Target, an IrrE N-terminal-like domain-containing protein from Secundilactobacillus: MNDYLEAMLNFAFDHNISCQLTNVLSIHTPSGAYPQERRLVINTSWYKPNQLPFIAAHEISHILHEDDGILYFHTDSTRSIEGSADRAAVALLVDEYHKRNDEIPNYVNFMRDFEIPASLEDVVKKELRNQYM

Starting binder, a nanobody of 119 residues: QVKLEESGGGLVQAGRSLRLSCAASEHLFSSNIMGWFRQAPGKERESVAVIIVIFDHTSYADSVKGRFTISRDNAKKTLYLQMNSLKPEDTAVYYCAAEIGFRPNDLSWGQGTQVTVSS

In silico complex, binder last:
Amino acid sequence: MNDYLEAMLNFAFDHNISCQLTNVLSIHTPSGAYPQERRLVINTSWYKPNQLPFIAAHEISHILHEDDGILYFHTDSTRSIEGSADRAAVALLVDEYHKRNDEIPNYVNFMRDFEIPASLEDVVKKELRNQYM
Amino acid sequence: QVKLEESGGGLVQAGRSLRLSCAASEHLFSSNIMGWFRQAPGKERESVAVIIVIFDHTSYADSVKGRFTISRDNAKKTLYLQMNSLKPEDTAVYYCAAEIGFRPNDLSWGQGTQVTVSS
């Protein structure tokens, strides 16, 4: 799991995105992105630590999409820009997984291991099919 | 010399107010994350109030919400903690800290200032 967070941070660095990791925030303070400055802050005290790679991918996606304003991670957002960021985050995470694993994972285990919101089940299935096939 | 210097501590009566100041070098004041922490006798150091500068976001411990306010003065390179409605439970050594660089948990700490709240 830490390897996947590191991979997301390296991806951010390769795309000129500045990442700050901090453990001094409350366990429920969401991570956030500021696309105008290409900066993100990851709360490593987050109460779902296995979700951090997905959270990082999500915040990176906001920056790559050049979304407006300051954007915080939301567990169950239905806004269109959050849905686009969620889909891109799943794609980034599946791509990294594929580099390390030749066999397609069981999507239920994949979602459990990265604590991906249940609302993204169809996105995960589609992305796993697309990248492995 | 790269330092954080707290001031404004002292003995105050419960219900009263106190303002802590933290003078910071230019380098440390450029940190994206700065905050106030405290350590009461026999307890671990805890976060009290933290600001994420680029987000203009403040995070407070539940025990101080509505009573304490963190702020910054860019011209004076000073971080403040306004502490209102003080309680004996707020008694602690208060530390200013700044998180520099790219490594997680790379905090620079001040020397601390004692706050004692009498009943």

The site centred on the target's strand S18 to T22, the following loop from N23 to P30, and strand residues G32 to Y34, R39 and V41. It also included loop residues I70 and Y72 and helix residues E6 and L9. The nanobody met it with all three complementarity-determining regions (CDRs) and some framework. Numbering runs sequentially along each chain, without an antibody scheme. Every structure and outcome described here was computed, and none was measured.

The first design, V50L+L107Q, was a large predicted loss against the start. In CDR2, V50 had rested on the target's V24 and L25, while L107 in CDR3 had grazed V24. The new complex could not be placed reliably, so contacts cannot explain the result, and neither change can be blamed alone. Both were dropped.

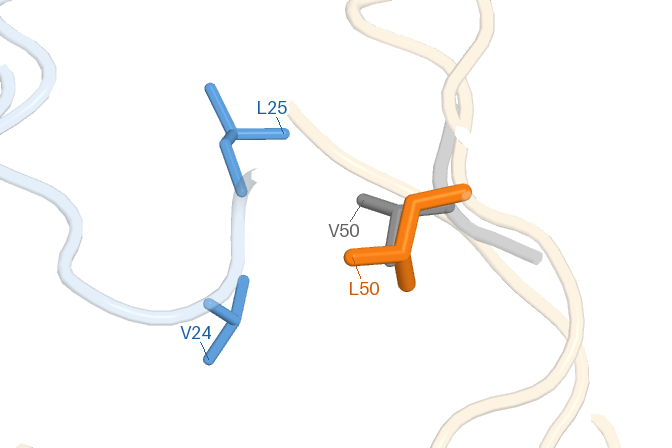
V50L is shown by the target's V24 and L25, with the old side chain gray, the new one orange and target residues blue. Each close-up shows one of several predicted models, with close polar atoms joined by dashes; the text follows the consensus of the predictions, so the two can differ.

H57L, in CDR2, brought a large predicted gain over the start. Histidine had only brushed the target's T29 and Y72, whereas leucine packed against Y72, probably because a nonpolar side chain suited the aromatic ring. In CDR3, F102 also gained a backbone-to-backbone hydrogen bond with the target's L21. This became the best design so far.

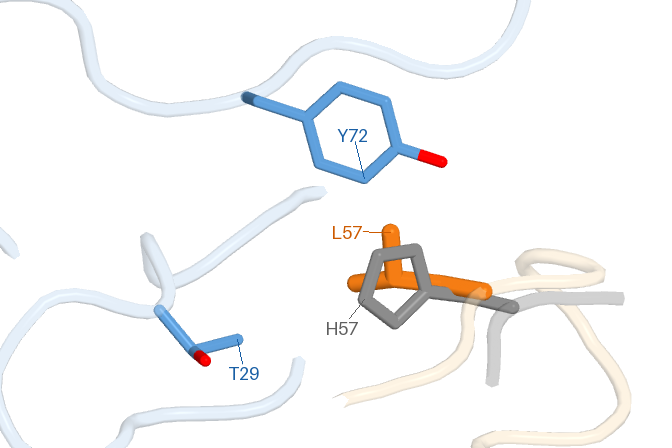
H57L is shown with the target's T29 and Y72.

Adding F55L+F102L gave a design that was superior by the score. In CDR2, L55 kept phenylalanine's packing on the target's G32, A33, V41 and I70 and its backbone hydrogen bond to Y72, but no longer packed on Y72. L102 made no lasting contact, where F102 had lain on the target's Q20 and bonded to L21. Elsewhere, I54 and L57 reached the target's E37 and T29, respectively, while E99 and P104 lost contacts along L21 to N23. These mixed shifts do not clearly explain the gain or assign it to either change. Both were carried forward.

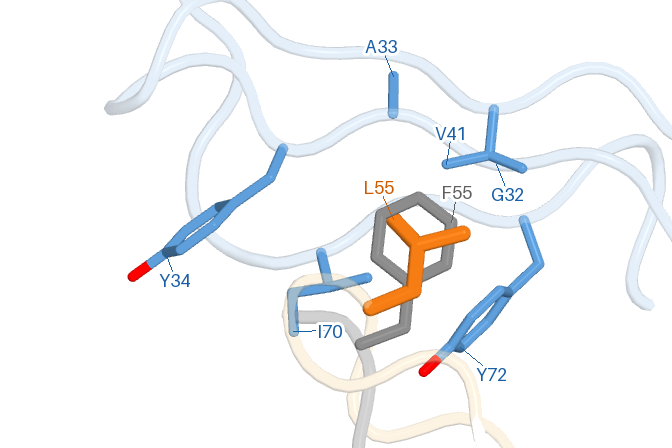
F55L is shown among the target's G32, A33, Y34, V41, I70 and Y72.

E99Q, in CDR3, was expected to help. Glutamate had hydrogen-bonded to the target's Q20; glutamine instead bonded to the backbone of L21 and to T22, and packed on T22. An amide can donate hydrogen bonds as well as accept them, which plausibly suited this strand better than a charged carboxylate did. The binder's G101 and L102 picked up contacts with Q20, and I54 shifted from the target's E37 to V41. The best design so far now carried H57L+F55L+F102L+E99Q.

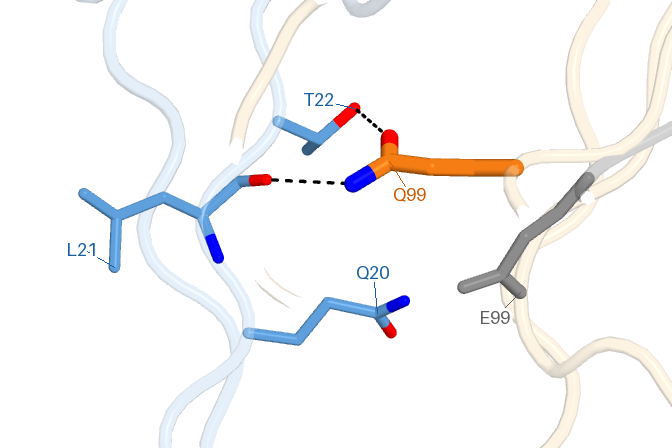
E99Q is shown beside the target's Q20, L21 and T22.

With N32E, in CDR1, came a predicted loss, and the change was discarded. Asparagine had hydrogen-bonded to the target's Q20. Glutamate gave up that bond to lie against the target's R39 and form a salt bridge, while I54 slipped from V41 toward E37. The new charge pair apparently did not repay the contacts it replaced.

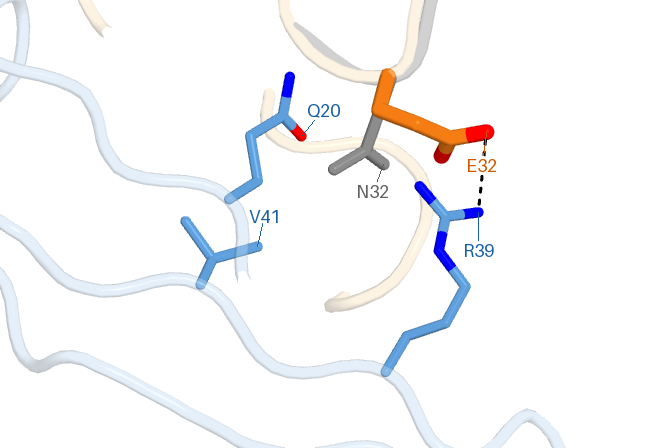
N32E is shown with the target's Q20, R39 and V41.

L55N was expected to hurt badly and was not kept. Leucine had covered the target's largely nonpolar patch of G32, A33, V41 and I70, whereas asparagine packed on and hydrogen-bonded to Y34 instead. The backbone bond to Y72 disappeared, I54 left the target's R39 and V41, and L57 left T29. The residues are similar in size, so polarity was the likely problem.

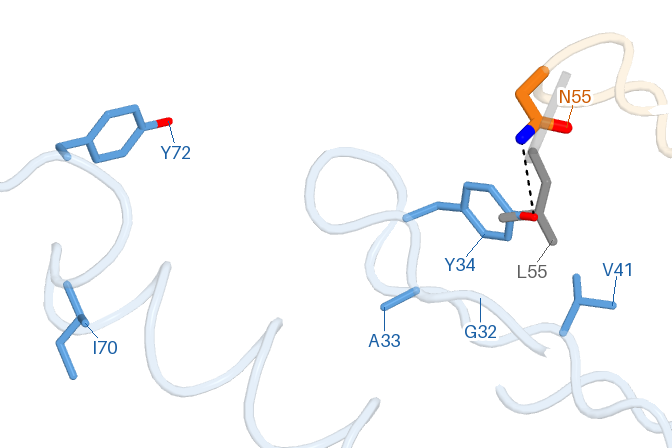
L55N is shown among the target's G32, A33, Y34, V41, I70 and Y72.

The design with I54G, in CDR2, was far inferior by the score. Isoleucine had packed on the target's R39 and V41, but glycine merely skimmed Y34 and I70. The binder's N32 and L55 found new contacts with Y34, evidently too little to compensate. Removing the side chain probably cost buried surface and may also have loosened the loop. I54 stayed.

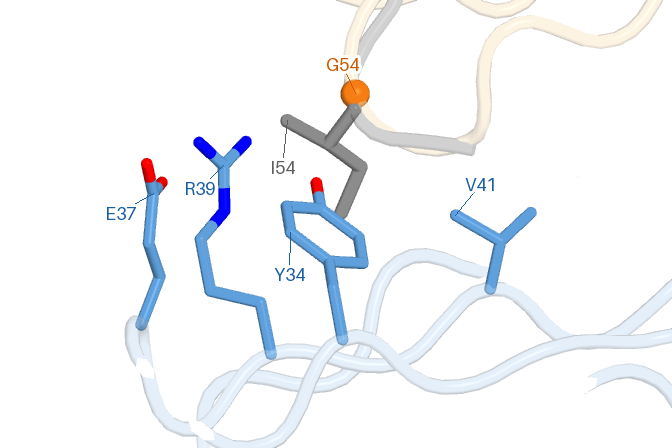
I54G is shown with the target's Y34, E37, R39 and V41.

P104S, in CDR3, left the prediction essentially unchanged. Proline had lain on the target's L21, T22 and N23, while serine held no consistent contact. Its neighbours R103 and N105 gained packing on the target's L9 and N23, respectively, which may have offset the difference. The best design so far kept its proline.

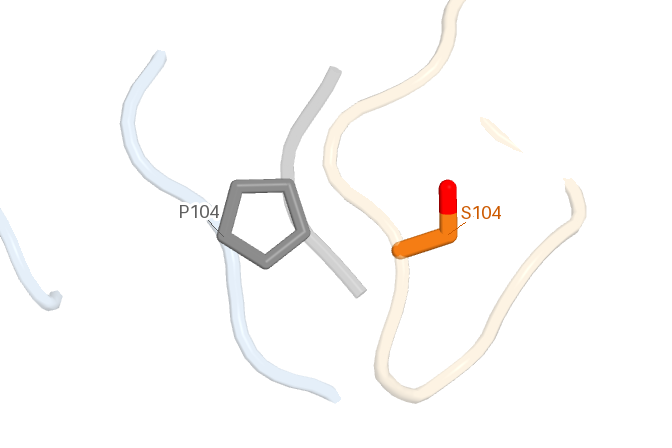
P104S is shown with the old binder laid onto the new pose and no target residue near enough to draw.

A large predicted loss followed L55T. Threonine only grazed the target's A33, giving up leucine's packing on G32, A33, V41 and I70 and the backbone bond to Y72. Together with the asparagine result, this suggested that the patch needed a hydrophobic side chain long enough to reach into it. Leucine was retained.

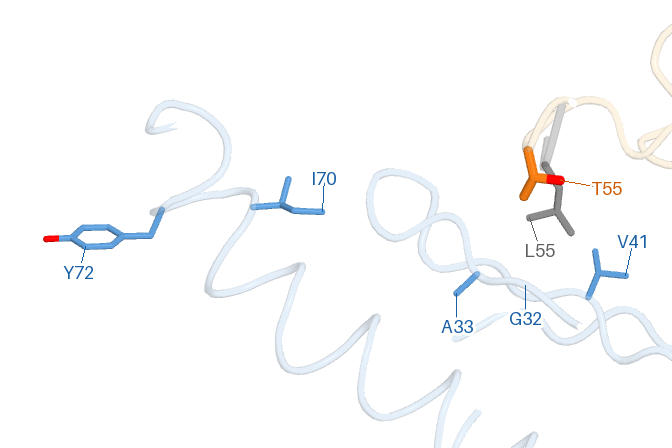
L55T is shown among the target's G32, A33, V41, I70 and Y72.

The CDR2 pair D56I+S59P was inferior by the score and was set aside. I56 packed on the target's I70, which aspartate had hardly reached. However, S59 had packed on the target's L25 and T29 and hydrogen-bonded to T29 and the backbone of S26, and proline kept only the T29 packing. The binder's V50, I52 and L57 also lost contacts. Proline cannot donate hydrogen bonds, which offers a plausible cause, although the two changes were never separated.

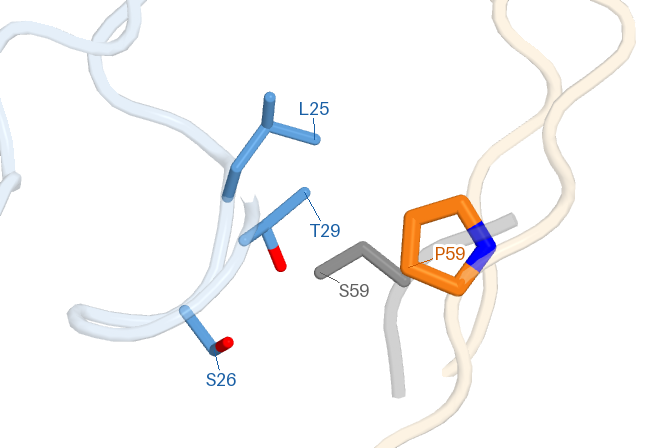
S59P is shown beside the target's L25, S26 and T29.

L57H, restoring the starting residue, was expected to hurt and was dropped. Histidine now packed on the target's T29 and Y72 just as leucine did, and L55 and Q99 even gained contacts, so the contacts do not account for the outcome. Still, leucine had been favored over histidine in two backgrounds, perhaps because burying a polar ring costs more.

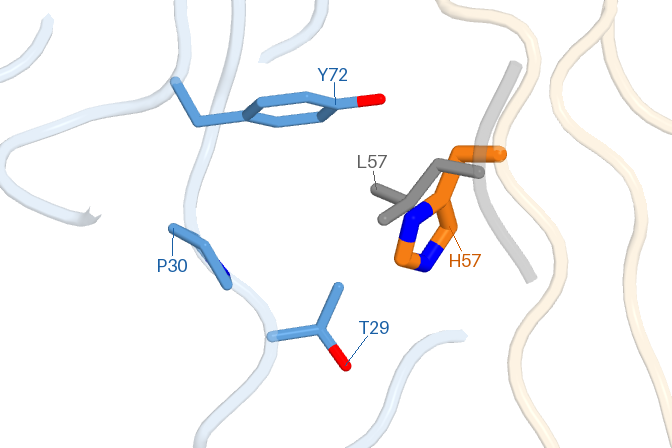
L57H is shown with the target's T29, P30 and Y72.

Combining L57F+L107Y produced a predicted loss. F57 kept the target's T29 but lost Y72, and nearby S59 lost its L25 packing and its hydrogen bonds to S26 and T29. Y107 stayed on the target's V24, as leucine had, and added a hydrogen bond to T22. The larger ring at 57 may have disturbed S59, but this pair cannot establish which change was responsible. Neither was kept.

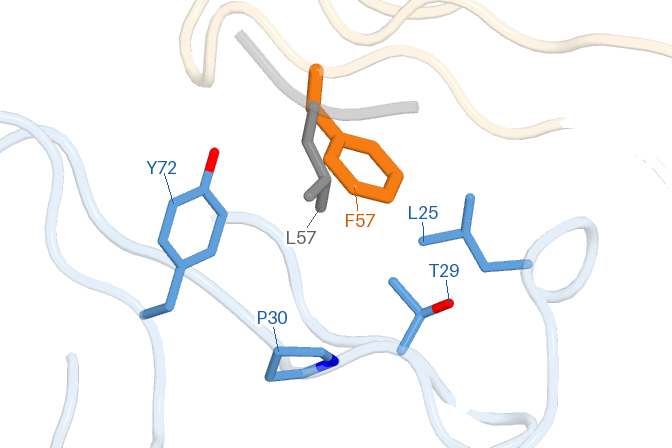
L57F is shown with the target's L25, T29, P30 and Y72.

I52W, in CDR2, was expected to hurt severely and was discarded. Isoleucine had packed on the target's L25 and V41, and tryptophan additionally reached T22, S31 and N43. Yet the binder's I33 came off the target's Q20, I54 off V41 and L55 off A33. The bulky ring probably wedged its neighbours away, so wider contact by one residue made for a poorer fit overall.

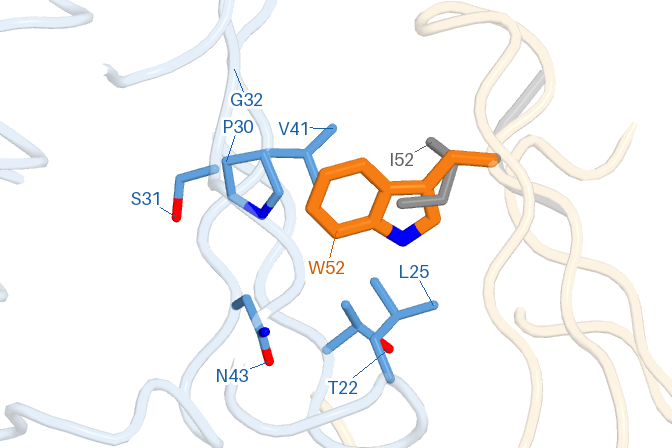
I52W is shown among the target's T22, L25, P30, S31, G32, V41 and N43.

P104G was about level by the score and was not adopted. Glycine scarcely met the target's L21, where proline had packed on L21, T22 and N23. With serine also tolerated, proline's packing appeared to contribute little.

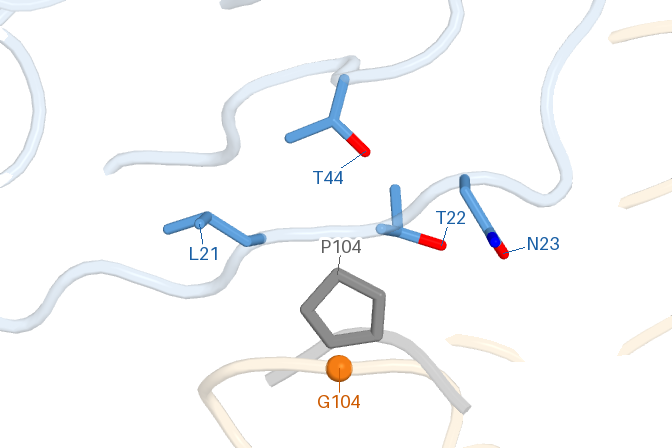
P104G is shown with the target's L21, T22, N23 and T44.

For Q99Y the result was a predicted loss, so glutamine remained. Tyrosine still packed on and hydrogen-bonded to the target's T22, but lacked the bond to the L21 backbone. The binder also lost the bond from N32 to the target's Q20, the packing of L57 on T29 and a salt bridge from R103 to E6. As with glutamate, the missing bond to L21 suggested that the amide was particularly well suited here.

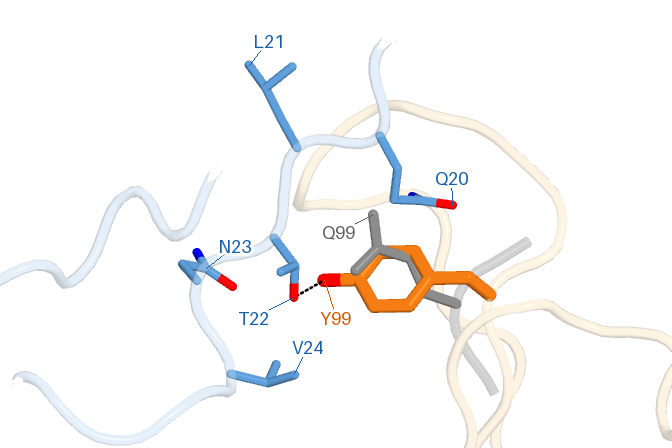
Q99Y is shown beside the target's Q20, L21, T22, N23 and V24.

The best design overall carried F55L+H57L+E99Q+F102L. It was far superior to the start by the score, and its interface was predicted with confidence.

Final binder: QVKLEESGGGLVQAGRSLRLSCAASEHLFSSNIMGWFRQAPGKERESVAVIIVILDLTSYADSVKGRFTISRDNAKKTLYLQMNSLKPEDTAVYYCAAQIGLRPNDLSWGQGTQVTVSS

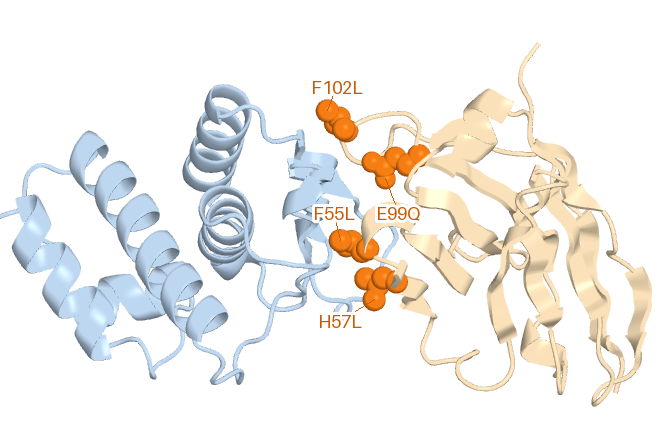
The whole final complex is shown with the target pale blue, the binder pale orange and the side chains that differ from the start as orange spheres.

For this target, the predictions favored a hydrophobic CDR2 with carefully sized side chains. That meant isoleucine at binder position 52 against the target's L25 and V41, isoleucine at 54 against R39 and V41, leucine at 55 on the G32, A33, V41 and I70 patch, and leucine at 57 against T29 and Y72. Along the target's Q20 to T22 they favored neutral amides, N32 and Q99. The binder's S59, bonded to the target's S26 and T29, and V50 and L107, resting on V24, also seemed worth preserving, though each was changed only as part of a pair. Position 104 was permissive toward small residues. The predictions argued against tryptophan at 52, glycine at 54, small polar residues at 55, histidine at 57, glutamate at 32, and glutamate or tyrosine at 99.